Engineer: A tryptophan on a helix marks this site on YedF, a sulfurtransferase-like selenium metabolism protein from Anaerotalea alkaliphila.

The target is: MGTIIVINNEGFGQGDAELGRKLLGAFLRKLWVRQDKPEAIILYNGGVKIAARGSDILDAVKGLESAGVDILACGTCVEHFGLQDSMAGARISNMEEISNRMMTAEKVVTV

The starting nanobody is: QVQLQESGGGLVQAGGSLRLSCKASGIEVSKLFVTWYRQAPGKERELVALIDRLGFAETVDSVKGRFTISRDNVQNTVYLEMNNLKPEDTAVYYCNAFILKNKVKYWGQGTQVTVSS

The predicted pose of the binder on its target:
């Protein structure tokens, strides 16, 4: 409640990319089965890629979205990576909305 | 046309076991991420377990270690194996499938599980 998760890369942590993607997927699936879900998940930079078609993590993203979690993708980031027509999860947002959500949340967790 | 049909519910004594089936038709089950929900009388529908298209599975804490979700692509069926059942597990159990391409959710009709003390 009042918690926002920020995902700024397509993997959990720096290091092995394949492990990072597995860990991020596991983390999101754990959030999906929790009673207390975050209010929102914010995707920017490389993080927007997890919500695009072809992402191994897309099912978890869509599961959280369907459970009522507000998932915002940075529009500038989506455009930068050429993902406008590939986004299958998340709604497109902008830095004004994203910064406001981060500044008004009770807790912001960056993963 | 995509359809889901649950089966395997029934009346069982506390401590017993049941296996629920969610059979898909009109689509290969491997293309779905599938969630089991349950709804007890007078309560809201609650998530129980999920399995994604890649076969990764999770269960909620209240049933962890007792319930297992799995998928059989040959039978086109997702299973929920329920062990050490308790009276609080009494509910109508529903399977739900989500198809990413058209963003449509499909629900089965539900199957009643009743656990007597």
């Amino acid at each position: 409640m009042g918690t926002i998760i920020v995902i700024n890369n397509e993997g959990f942590g720096q290091g092995d990319a394949e492990l990072g993607r597995k860990l991020l997927g596991a983390f999101l699936r754990k959030l999906w089965v929790r009673q207390d879900k975050p209010e929102a998940i914010i995707l920017y930079n490389g993080g927007v890629k997890i919500a695009a078609r072809g992402s191994d993590i897309l099912d978890a993203v869509k599961g959280l979205e369907s459970a009522g979690v507000d998932i915002l993708a940075c529009g500038t980031c989506v455009e930068h990576f050429g993902l406008q027509d590939s986004m299958a999860g998340a709604r497109i947002s902008n830095m004004e909305e994203i910064s406001n959500r981060m500044m008004t949340a009770e807790k912001v967790v960056t993963v | 046309q995509v359809q889901l049909q649950e089966s395997g519910g029934g009346l069982v004594q506390a401590g017993g076991s049941l296996r629920l089936s969610c059979k898909a038709s009109g689509i290969e089950v491997s293309k779905l991420f599938v969630t089991w929900y349950r709804q007890a009388p007078g309560k809201e529908r609650e998530l129980v377990a999920l399995i994604d298209r890649l076969g990764f599975a999770e269960t909620v804490d209240s049933v962890k270690g007792r319930f297992t979700i799995s998928r059989d692509n040959v039978q086109n069926t997702v299973y929920l194996e329920m062990n050490n059942l308790k009276p609080e597990d009494t509910a109508v159990y529903y399977c739900n499938a989500f198809i990413l391409k058209n963003k449509v959710k499909y629900w089965g009709q539900g199957t009643q599980v009743t656990v007597s003390s």

Analyst: Every structure here is computed and every effect rests on a model's assessment of the interface, with nothing measured. Numbering is sequential along each chain. Binder F33 and L50 cover that tryptophan, target W32, while binder L47, L50 and V60 meet its neighbour V33. Around this hydrophobic patch, binder D52, R53 and E58 form salt bridges with target R29, D59 and K30, respectively.

Engineer: If L54K and F56E are made in the binder, does binding suffer?

Analyst: Yes, predicted binding suffers. These CDR2 residues originally rest against target D56 and R29, respectively. Charges may suit them less than hydrophobic groups, but the variant has no reliable pose to show why.

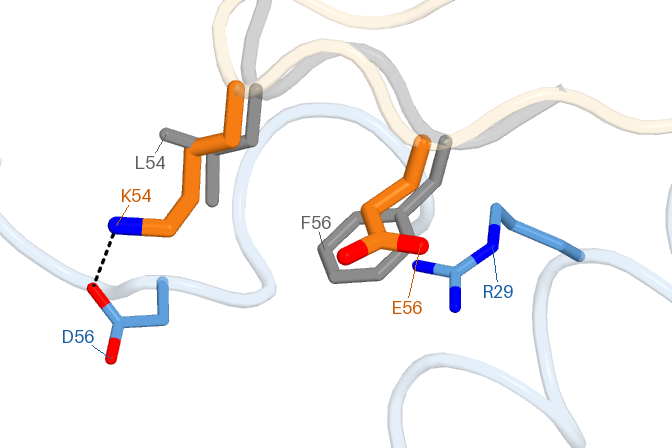
L54K and F56E near target R29 and D56, with old side chains gray, new ones orange and target residues blue. Throughout, dashed lines are the polar contacts of just the one model drawn; the text follows the consensus of the predictions, so the two can differ.

Engineer: How would you characterise the impact of R53Y with F56R on the bound state?

Analyst: The modelled complex is greatly destabilised, and its geometry is uncertain. Tyrosine cannot keep the salt bridge to target D59, and the new arginine may repel target R29. Either could be responsible.

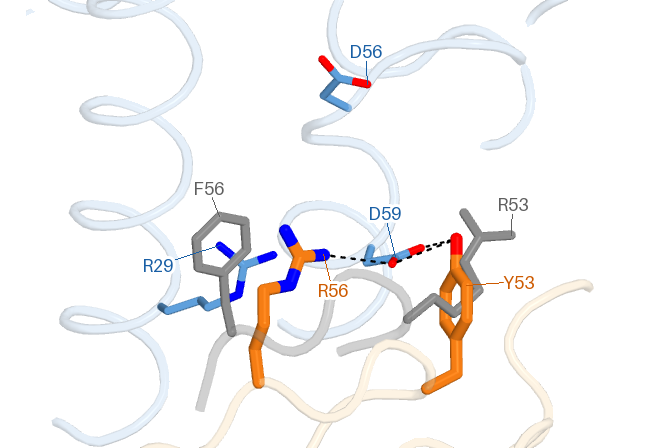
R53Y and F56R with target R29, D56 and D59.

Engineer: Classify the I99L, L100N, K103D variant as affinity-enhancing, affinity-reducing or neutral.

Analyst: Strongly affinity-enhancing in the prediction, so it becomes the parent sequence. The pose shifts. In CDR3, L100 lies against target L58 and K62, whereas N100 hydrogen-bonds to the backbone of target loop residues G54 and S55. Binder K103 puts a positive charge near target K62, whereas D103 forms a salt bridge with it and touches target R53 and A88. Binder position 99 makes no steady contact either way. Backbone bonding and charge pairing plausibly both help, though neither is isolated.

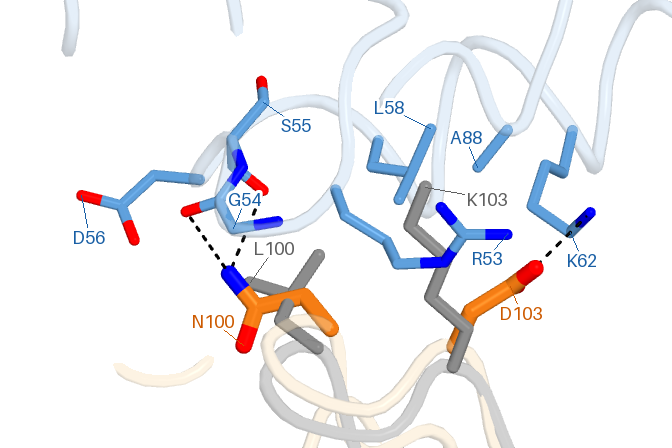
L100N and K103D with target G54, S55 and K62, the old binder overlaid on the new pose.

Engineer: Should F33E, K101D and D103R together be considered a downgrade from the parent sequence?

Analyst: Yes, a large predicted downgrade, with no dependable pose. D103R removes the partner of target K62, and F33E takes a CDR1 ring away from target R29, D56 and D59. Binder K101 only grazes the target, so its replacement is harder to interpret.

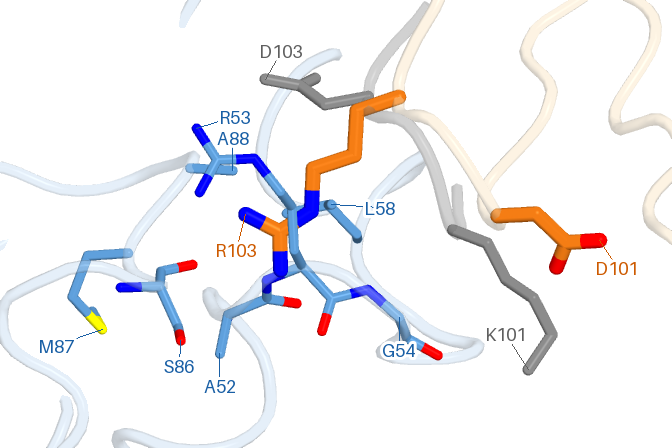
D103R and K101D overlaid on the earlier pose, near target R53, G54 and A88.

Engineer: Is the T59R, F98Y, D103E variant better, worse or the same?

Analyst: Far worse, as modelled. Binder T59 only brushes target V33, but F98 in CDR3 sits against target L58, D59 and K62. An added hydroxyl there, or a longer acid at 103, may fit poorly, though the placement is too uncertain to tell.

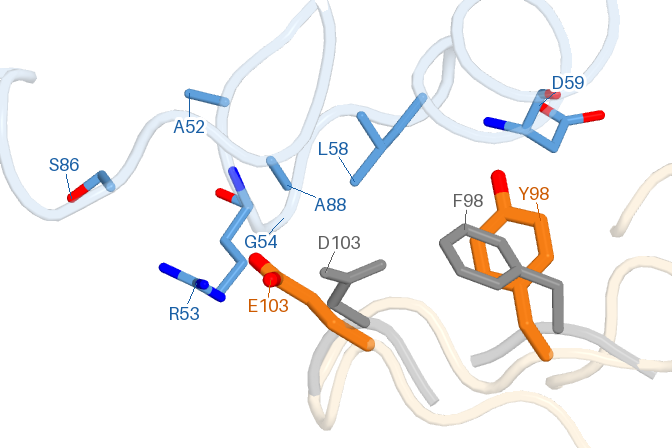
D103E and F98Y overlaid on the earlier pose, near target R53, L58 and D59.

Engineer: What happens to binding with L50D, L54D and K101F?

Analyst: It is expected to fall sharply. In the parent sequence, binder L50 contacts target R29, W32 and V33, and binder L54 meets target K22. No convincing pose emerges, and any of the three changes could contribute.

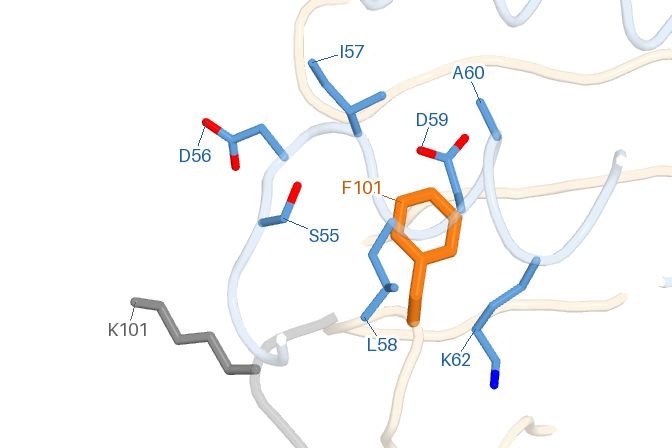
K101F overlaid on the earlier pose, near target D56, L58 and D59.

Engineer: If L50D is made alone, does binding suffer?

Analyst: Yes, predicted binding suffers badly, so this CDR2 change is damaging by itself. The pose is unresolved, but burying a carboxylate against target W32 and V33 would probably cost both hydration and hydrophobic packing.

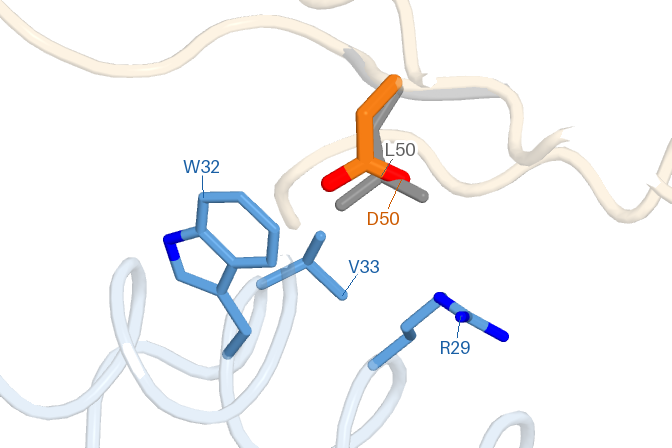
L50D overlaid on the earlier pose, with target R29, W32 and V33.

Engineer: How does F33R affect the bound state?

Analyst: It is strongly destabilised in the model. Target D56 and D59 might seem to invite arginine, yet no trustworthy pose results. The original ring also touches target R29, so repulsion or lost packing may outweigh that attraction.

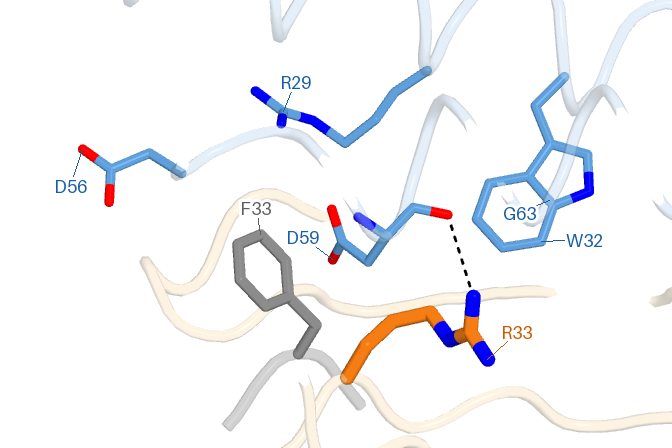
F33R with target R29, W32, D56 and D59.

Engineer: How would you classify L50R with R53K for affinity?

Analyst: Strongly affinity-reducing, by prediction, with no settled pose. Binder position 50 again brings a charge to the hydrophobic patch, a likely cost. Lysine may also disturb the salt bridge that binder R53 now makes with target D56.

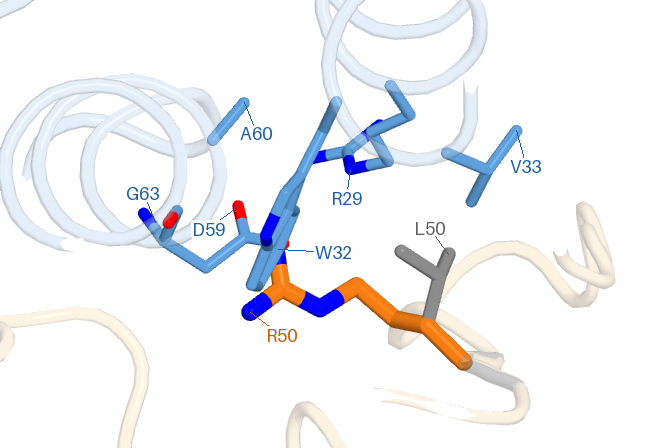
L50R overlaid on the earlier pose, with target R29, W32 and V33.

Engineer: Is L54Y with K101R a downgrade?

Analyst: No, a predicted upgrade, and both changes enter the parent sequence. Binder Y54 keeps leucine's contact with target K22 and adds packing and a hydrogen bond to target D56. Binder R101 merely skims target G54, so tyrosine, offering both a ring and a hydroxyl, is the likelier contributor, though it is not tested alone.

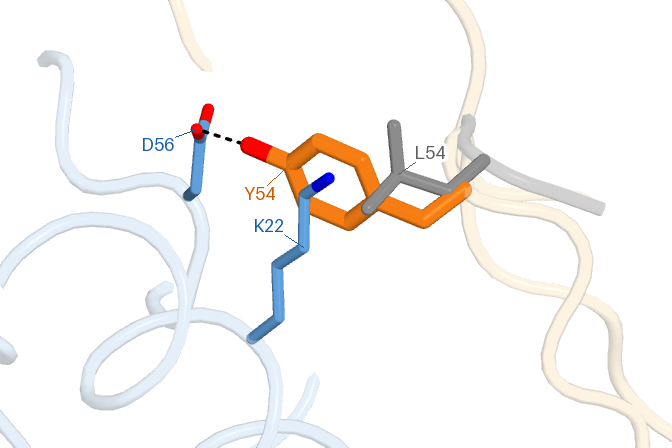
L54Y with target K22 and D56.

Engineer: Is the F33S, R53Y, R101S variant better, worse or the same?

Analyst: About the same in the model, so the parent sequence stays. Binder S33 replaces ring packing with a hydrogen bond to target D59, binder Y53 touches target D56 without the salt bridge, and binder S101 has no lasting contact. Binder F56 gains contact with target R29 and K30, perhaps offsetting the losses.

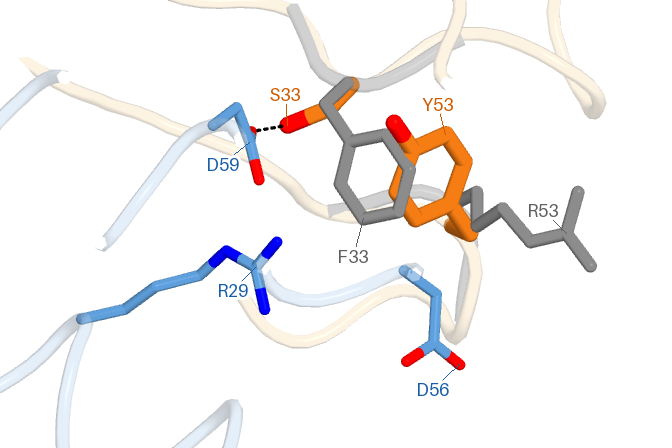
F33S and R53Y with target R29, D56 and D59.

Engineer: What happens to binding with L50V and F98Q?

Analyst: It is predicted to drop steeply, leaving no clear pose. Valine may be too short to cover target W32 and V33, while glutamine removes the aromatic surface against target L58 and K62. Their effects cannot be separated.

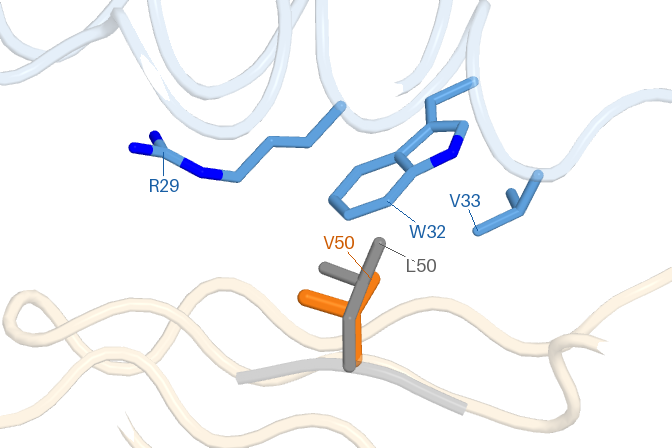
L50V with target R29, W32 and V33.

Engineer: If Y54K and N100F are made, does binding suffer?

Analyst: Yes, computed binding weakens, and the pose shifts. Binder K54 trades tyrosine's contacts for a salt bridge to target D56. Binder F100 lies against target L58, D59 and K62, much like the original leucine, giving up the hydrogen bonds to the target loop. Those bonds may therefore matter, although both changes could contribute.

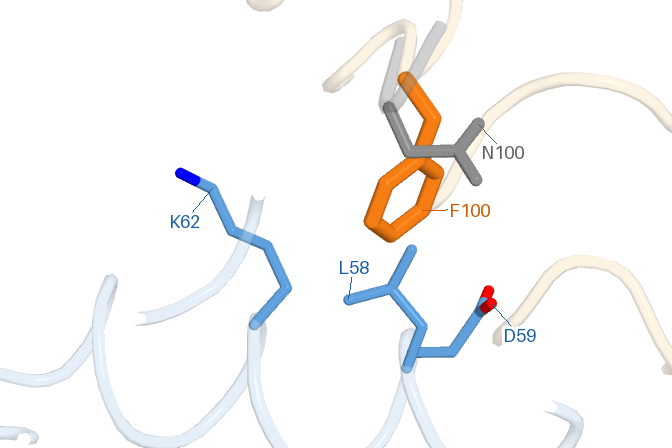
N100F with target L58, D59 and K62, the old binder overlaid on the new pose.

Engineer: What is the impact of E58A on the bound state?

Analyst: It is predicted to be stabilised, and the change joins the parent sequence. This CDR2 position loses its salt bridge to target K30 but still touches target V33. Meanwhile binder F56 settles against target R29 and K30, and binder T35 reaches target W32. The smaller side chain may allow packing worth more than the charge pair.

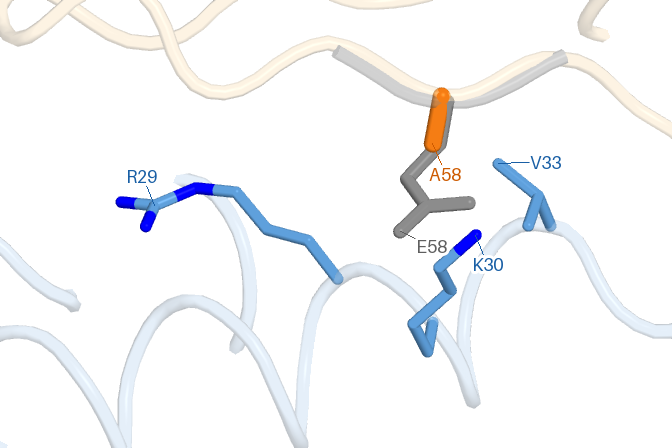
E58A with target R29, K30 and V33.

Engineer: Classify the F33T, G55D, A57P variant for affinity.

Analyst: Roughly neutral as computed, and it is not carried forward. Binder T33 exchanges the ring's broad contact for packing and a hydrogen bond at target D59. In CDR2, P57 gains a backbone hydrogen bond to target K30, and position 55 still has no steady partner. Binder Y54 loses its hold on target D56, so gains and losses may cancel.

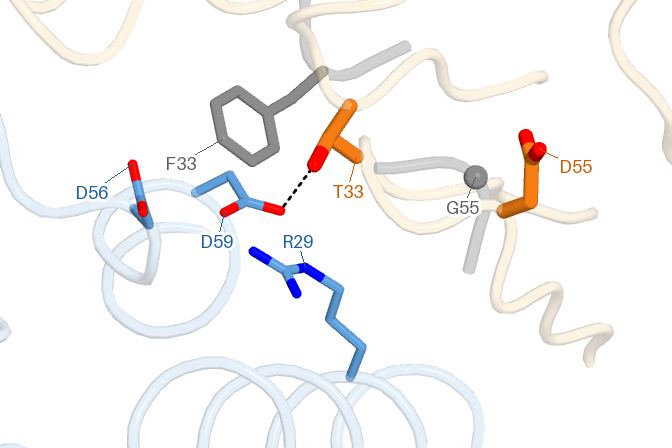
F33T and G55D with target R29, D56 and D59.

Engineer: Should A58G be considered a downgrade?

Analyst: Yes, a predicted downgrade. Without alanine's methyl group, the binder hardly reaches target V33, and several CDR3 contacts lapse, although binder D61 gains a hydrogen bond to the backbone of target Q35. Lost packing or added flexibility could explain it.

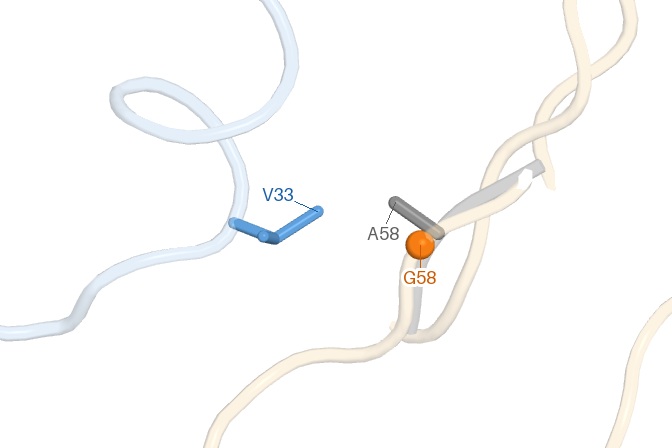
A58G with target V33.

Engineer: Which design is best overall?

Analyst: The one carrying L54Y, E58A, I99L, L100N, K101R and K103D, which has a confidently modelled interface and far better predicted binding than the start.

Its sequence is: QVQLQESGGGLVQAGGSLRLSCKASGIEVSKLFVTWYRQAPGKERELVALIDRYGFAATVDSVKGRFTISRDNVQNTVYLEMNNLKPEDTAVYYCNAFLNRNDVKYWGQGTQVTVSS

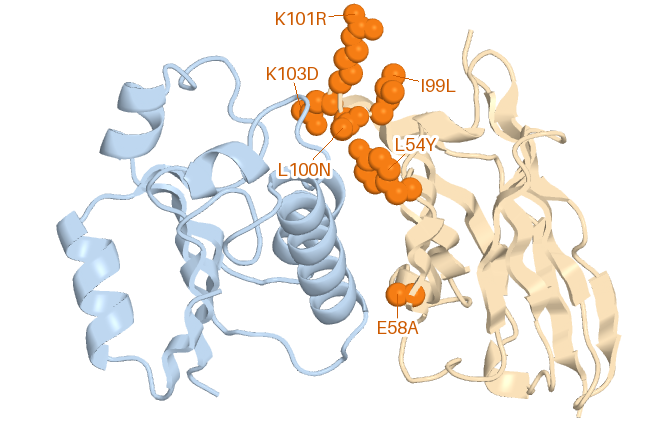
The final complex, with the target pale blue, the binder pale orange and side chains that differ from the start as orange spheres.

Engineer: What does this target want from a binder?

Analyst: The predictions favor hydrophobic cover for target W32 and V33, from binder L47, L50, V60 and a small alanine at 58. They favor aromatic rings at binder 54, 56 and 98, with tyrosine at 54 hydrogen-bonding to target D56. In CDR3, they favor asparagine at 100 for the target loop's backbone and aspartate at 103 opposite target K62. The aromatic and CDR3 preferences rest on combined changes.

Binder position 33 accepts phenylalanine and, alongside other changes, serine or threonine. The predictions argue against a charge at binder 33 or 50, and against trimming 58 to glycine.